Shaping a nanobody against a Lacticaseibacillus DUF2642 domain-containing protein

The surface this nanobody covers centres on a helix where exposed leucines lie beside acidic side chains. Neighbouring strands of the target, a DUF2642 domain-containing protein from Lacticaseibacillus, add further nonpolar and acidic residues. Nothing here is measured: all structures and outcomes are computed predictions.

Target sequence: MLMAQRTTEIISILEDALLTKRPVQIHTIDKRKLHGVIDAITPGQVKPYADRSTVTITTAKGETRVQEYAIAKIAWA

Starting nanobody: EVQLVESGGGLVQTGDSLRLSCAASGSDLSNHLMAWFRQAPGKQRELVARVINPERIKYADFAKVRFTISRDTAKQTVYLQMSSLRPEDTAVYYCAVPFSKETYWGQGTQVTVSS

In silico complex, binder last:
Amino acid sequence: MLMAQRTTEIISILEDALLTKRPVQIHTIDKRKLHGVIDAITPGQVKPYADRSTVTITTAKGETRVQEYAIAKIAWA
Amino acid sequence: EVQLVESGGGLVQTGDSLRLSCAASGSDLSNHLMAWFRQAPGKQRELVARVINPERIKYADFAKVRFTISRDTAKQTVYLQMSSLRPEDTAVYYCAVPFSKETYWGQGTQVTVSS
Repeated sequence: MLMAQRTTEIISILEDALLTKRPVQIHTIDKRKLHGVIDAITPGQVKPYADRSTVTITTAKGETRVQEYAIAKIAWA
Repeated sequence: EVQLVESGGGLVQTGDSLRLSCAASGSDLSNHLMAWFRQAPGKQRELVARVINPERIKYADFAKVRFTISRDTAKQTVYLQMSSLRPEDTAVYYCAVPFSKETYWGQGTQVTVSS
């Protein structure tokens, strides 16, 4: 996957988007496409693993949740 | 409602150290991202550092050698240890936490570094 985004870059953009409320476009590993504003990143409870966090996104269709590890690509919208 | 109160700013000389504190109240924020920003006069506000936990910290390039972010979860307090201060570090320093649909900000604490 020559165009695969590094996990560290994905996490960095997620956190910047959360702080700034700047909209993003997200592609998931199961081929969902989400466009919206990050409301929350809720870390997992067992030994803080960043890749187990839940990301809450408000889209035009409403609020949805995706696991952080399931995000294959994120970009600014 | 979340409230953030910064403290620890002041007037110091080039080369000095300061430790800023941000006390949070109103909700349990122990697993939430918390951040320090700064804004110098006439400039845009910029990220200094952010933390969720010890394994999940990011610094701005200008800060990563001289500044250290940390938190005391028992006290709901995030710190910014600033070392080798320079006049260009002069700014109001703000604490921020994204919680629910909003990002909450403190009132800011002034840091002034003289030559």

Residues are numbered sequentially along each chain, not by an antibody scheme. Every swap is in the binder, whose binding loops are CDR1, CDR2 and CDR3. Each trial is built on and compared with the current lead, the best design so far.

Problem 1: Binder N53, in CDR2, has no lasting contact with the target. What does N53H do?

Solution: The swap is predicted to be harmless but brings no gain, so the starting design remains the current lead. The histidine rests against target P43, and the backbone of binder S100 gains a hydrogen bond to target K21, apparently adding too little to matter.

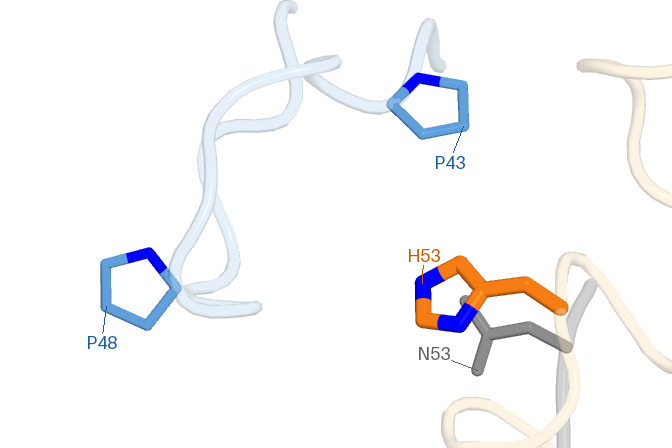
N53H near target P43 and P48, with the old side chain gray, the new one orange and target residues blue. Only one of the repeated predictions is pictured each time, with dashes for its possible hydrogen bonds; a bond that most other predictions lack is treated as absent in the text.

Problem 2: Binder I52 in CDR2 only grazes target E15 and P43, while binder S100 in CDR3 brushes target K21 and D39. How do I52F and S100K fare together?

Solution: The pair is predicted to be helpful, and both swaps enter the current lead. The phenylalanine settles against target I41 and P43, and the lysine's backbone hydrogen-bonds to target K21, although binder K101 loses its salt bridge to target E63. A larger ring plausibly covers the nonpolar strand residues better, but neither swap can be credited alone.

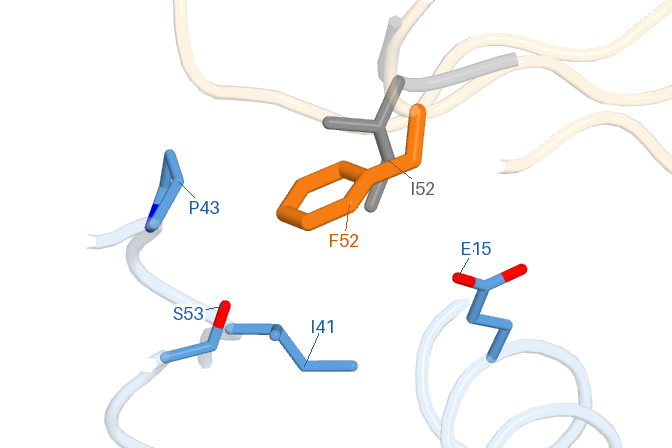
I52F with target E15, I41, P43 and S53.

Problem 3: In CDR3, binder K101 forms a salt bridge with target D39 and a hydrogen bond with target T58. What follows from K101T?

Solution: It is predicted to be harmful and is dropped. Threonine only skims target K21 and D39. Short and neutral, it probably cannot replace a lysine that carries positive charge out to the aspartate.

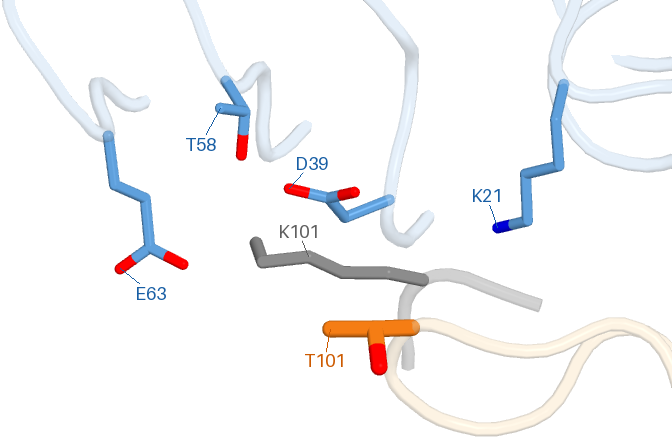
K101T with target K21, D39, T58 and E63.

Problem 4: Binder A35 in CDR1 sits against target L19, and binder R56 in CDR2 forms salt bridges with target E15 and E68. What happens with A35S plus R56N?

Solution: This combination is predicted to be severely harmful, and the current lead stands. The variant cannot be placed reliably on the target, so its contacts are unknown. A hydroxyl beside leucine, a lost charge between glutamates, or both could be responsible.

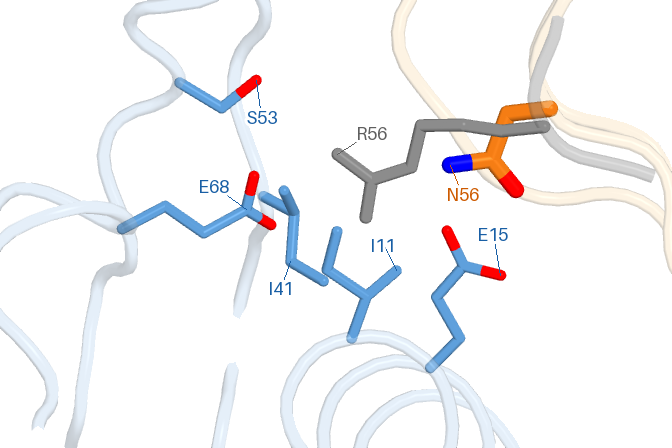
R56N, laid onto the earlier design's pose, with target I11, E15 and E68.

Problem 5: Binder K101 pairs with target D39 and hydrogen-bonds to target T58. How does K101Y compare?

Solution: Tyrosine is predicted to be harmful, so lysine stays. The ring lies against target D39, but the salt bridge and hydrogen bond are gone. Bulk seems a poor substitute for complementary charge here.

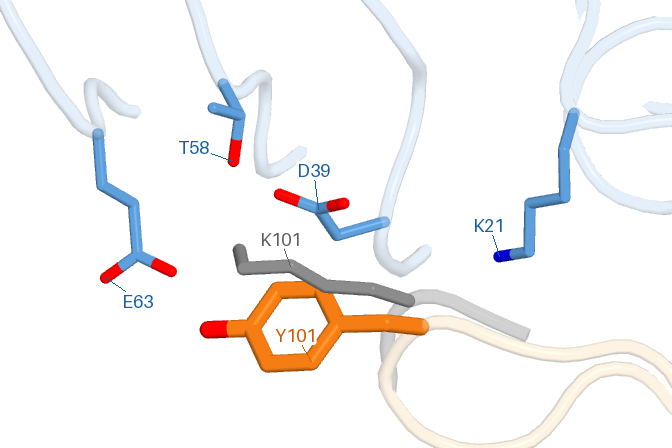
K101Y beside target K21, D39, T58 and E63.

Problem 6: The methyl group of binder A35 touches target L19 on the helix. What is the effect of A35F?

Solution: The swap is predicted to be very harmful and is discarded. No dependable binding arrangement emerges. Phenylalanine suits leucine chemically, so the likely trouble is size: a space that fits alanine may have no room for a ring.

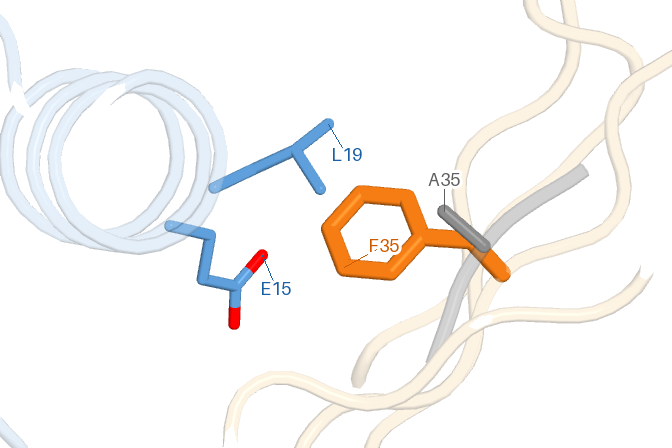
A35F with target E15 and L19.

Problem 7: Binder R56 bridges target E15 and E68. What does R56K, an exchange of one positive residue for another, bring?

Solution: It is predicted to be severely harmful, and arginine is retained. The modelled complex is too uncertain for contacts to be read. Charge alone appears insufficient, perhaps because arginine's broad guanidinium group spans the glutamates in a way that lysine's amine cannot.

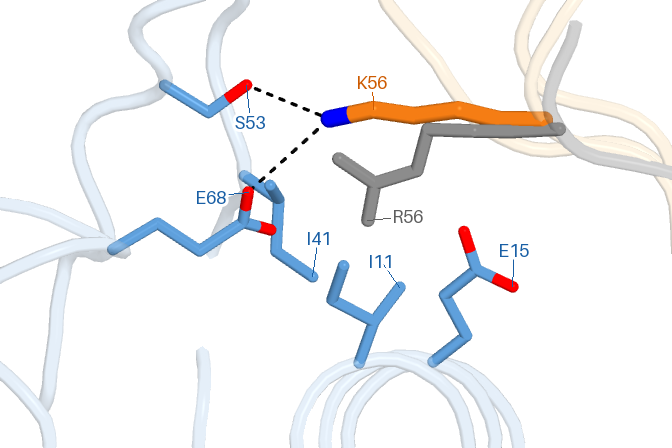
R56K among target I11, E15, I41 and E68.

Problem 8: Binder F52 lies on target I41 and P43, while binder E102 in CDR3 hardly reaches target K21. What comes of F52L with E102Y?

Solution: Together they are predicted to be harmless, with no advantage, and neither is kept. Leucine still meets target P43 but not I41, and tyrosine remains marginal to target K21. Binder L33 picks up target L18 as binder N31 leaves target P43. These shifts may balance out, suggesting that position 52 need not be aromatic.

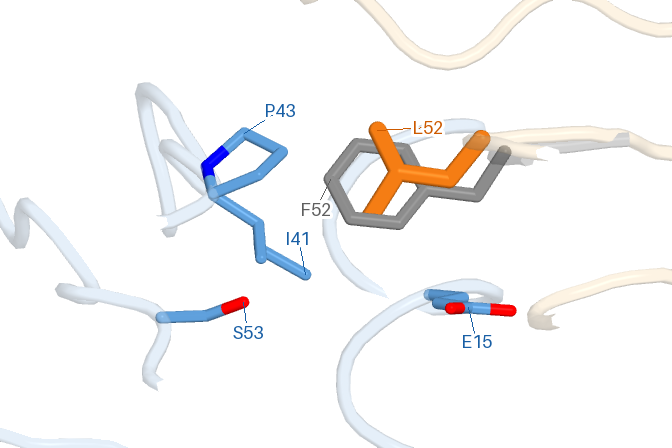
F52L with target E15, I41, P43 and S53.

Problem 9: The backbone of binder K100 hydrogen-bonds to target K21, and binder K101 engages target D39 and T58. How does the design respond to K100Y and K101Q?

Solution: The double swap is predicted to be harmful and is set aside. Tyrosine preserves the backbone bond, whereas glutamine makes only glancing contact with target K21, D39 and T58. Losing the charge at 101 would fit trials 3 and 5, though K100Y may also contribute.

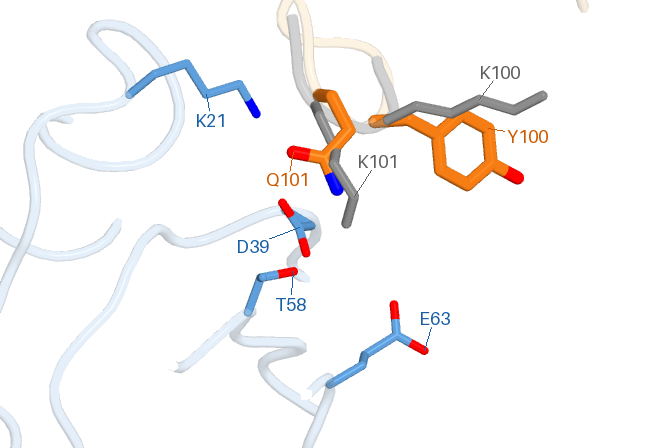
K100Y and K101Q with target K21, D39, T58 and E63.

Problem 10: Binder R50 in CDR2 hydrogen-bonds to target S12, forms salt bridges with target E15 and D16, and leans on target E15 and L19. Binder E102 grazes target K21. What do R50P and E102D do?

Solution: They are predicted to be very harmful, leaving the current lead unchanged. Proline touches only target E15, and aspartate still just brushes target K21. Binder N31 also loses target P43, binder R56 its salt bridge to target E15, and binder K58 its hydrogen bond to target S12. Proline removes arginine's polar bonds and may distort the backbone, although this trial does not separate the swaps.

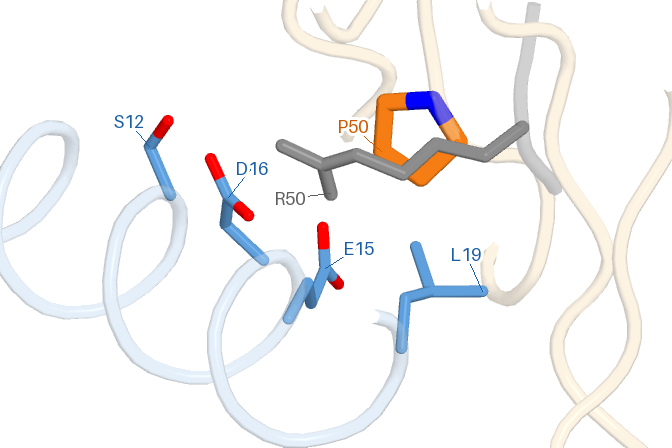
R50P with target S12, E15, D16 and L19.

Problem 11: Binder R50 makes polar bonds to target S12, E15 and D16 and rests on target L19. Where does R50L leave the design?

Solution: Leucine is predicted to be harmful and is not adopted. It fits against target E15 and L19 without any polar bond. Binder K58 gains packing against target S12, and binder K101 regains its salt bridge to target E63, but these apparently do not make up for losing all hydrogen bonding at position 50.

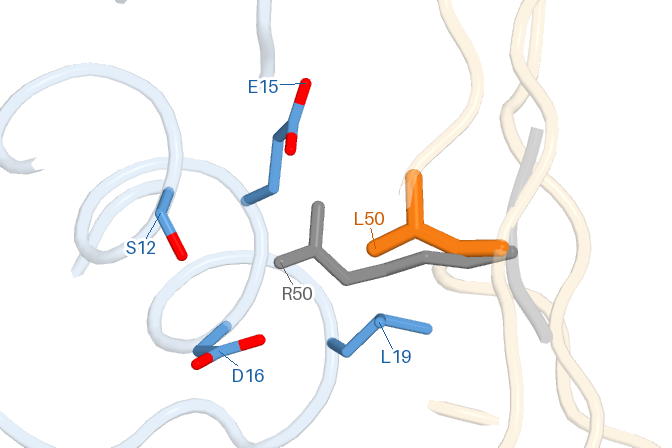
R50L beside target S12, E15, D16 and L19.

Problem 12: Binder L33 in CDR1 lies against target E15 and L19, and binder R56 pairs with target E15 and E68. What results from combining L33Y and R56K?

Solution: The pairing is predicted to be severely harmful and is rejected. It yields no trustworthy placement on the target. Since R56K does the same alone, L33Y offers no rescue, and its own effect remains unknown.

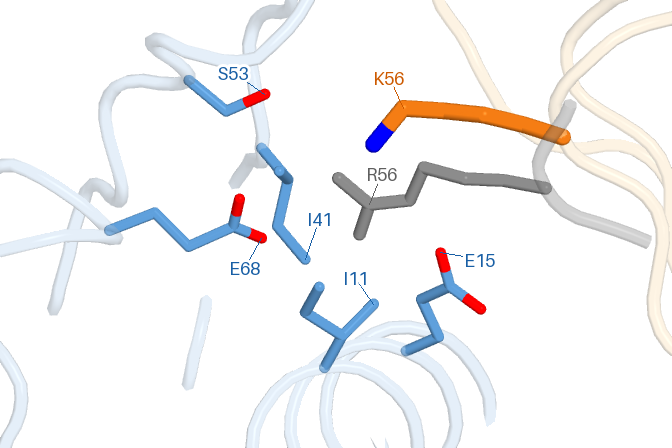
R56K near target I11, E15, I41 and E68.

Problem 13: Binder N53 still lacks a steady partner on the target. What does N53F change?

Solution: This swap is predicted to be helpful and joins the current lead. The ring contacts target P43 and Y49. Binder F52 trades target P43 for E15, binder L33 and K101 gain packing against target L18 and D39 respectively, and binder R50 leaves target L19. Larger and less polar than histidine, phenylalanine probably makes a better partner for the proline and its surroundings.

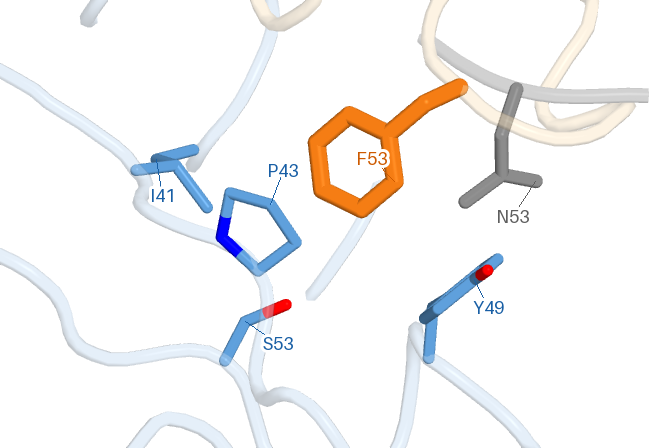
N53F with target I41, P43, Y49 and S53.

Problem 14: Binder K58 in CDR2 hydrogen-bonds to target S12 and forms a salt bridge with target D16. Binder P98 in CDR3 nestles against target L18 and L19. How do K58H and P98L perform?

Solution: The two are predicted to be very harmful, and neither is carried forward. Histidine scarcely reaches target S12 and loses the salt bridge, while leucine keeps only target L18. Binder A35 loses its packing with target L19, and binder K100 and K101 lose their bonds to target K21 and D39. Lost charge, a displaced CDR3, or both could explain this.

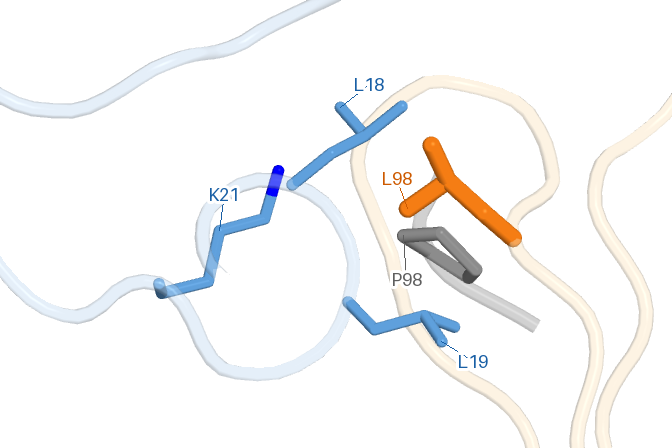
P98L with target L18, L19 and K21.

Problem 15: Binder E55, in CDR2, makes no consistent contact with the target. What is the result of E55P?

Solution: Proline is predicted to be helpful and becomes part of the current lead. It has no steady target contact either, but binder F52 now reaches target L18, and binder R56 meets target I11. The benefit is presumably indirect: proline may stiffen the loop in a useful shape, or removing a negative charge may ease the approach to an acidic surface.

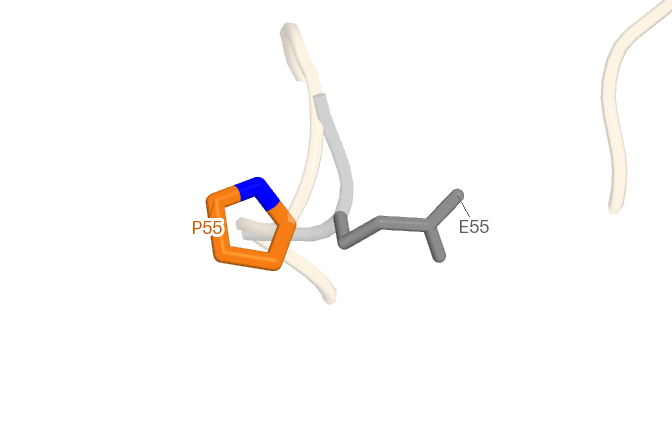
E55P, with no target residue close enough to be drawn.

Problem 16: Binder R50 hydrogen-bonds to target S12 and forms salt bridges with target E15 and D16. What happens with R50Y?

Solution: The swap is predicted to be harmless, about level with the current lead, which keeps arginine. Tyrosine hydrogen-bonds to target E15 and lies against target E15 and L19. Binder F53 adds target I41, T42 and A50, while binder L33 loses target E15. Unlike leucine, tyrosine retains a polar bond, which together with the extra packing may offset the lost charge.

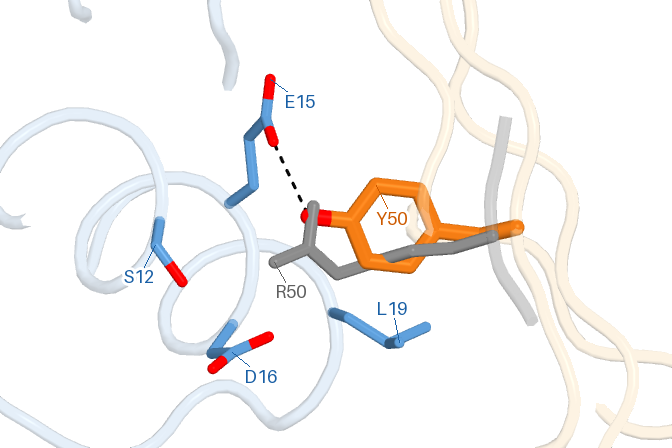
R50Y among target S12, E15, D16 and L19.

Problem 17: Binder E102 makes only faint contact with target K21. What does E102D do by itself?

Solution: It is predicted to be harmless, with no benefit, so glutamate stays. Aspartate likewise just skims target K21, as suits a peripheral position. This points to R50P as the main cause of the loss in trial 10, although the current lead has changed since then.

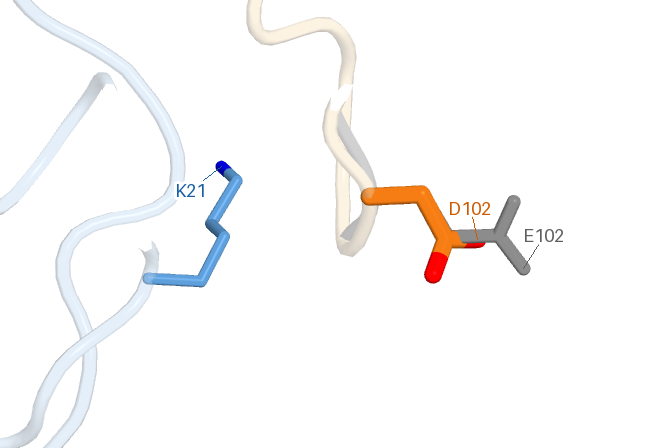
E102D beside target K21.

The best design overall carries I52F, N53F, E55P and S100K. It is predicted to be far better than the starting nanobody, and its interface is modelled with confidence.

Final nanobody: EVQLVESGGGLVQTGDSLRLSCAASGSDLSNHLMAWFRQAPGKQRELVARVFFPPRIKYADFAKVRFTISRDTAKQTVYLQMSSLRPEDTAVYYCAVPFKKETYWGQGTQVTVSS

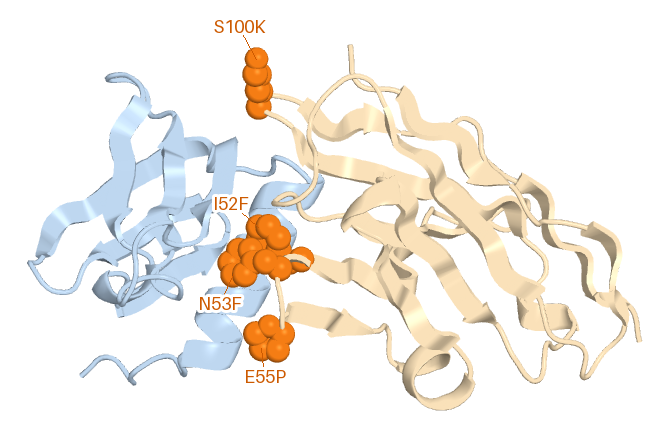
The whole final complex, with the target pale blue, the binder pale orange and side chains that differ from the start as orange spheres.

What does this target want from a binder? The predictions favor a close nonpolar fit over target L18 and L19, supplied by binder L33, A35, framework F37 and P98, with a small side chain at 35. Around that core they favor long, positive side chains: arginine at binder 56 for target E15 and E68, lysine at binder 101 for target D39, and probably lysine at binder 58 for target S12 and D16. Binder position 50 appears to need both packing and a polar bond to target E15, which arginine or tyrosine can provide.

The predictions also favor phenylalanine at binder 53 against target P43, proline at binder 55 and, less certainly, phenylalanine or leucine at binder 52. Position 100 contacts the target through its backbone, and 102 is tolerant. They argue against a bulky ring at 35, lysine at 56, neutral residues at 101, leucine or proline at 50, and the combination of K58H with P98L.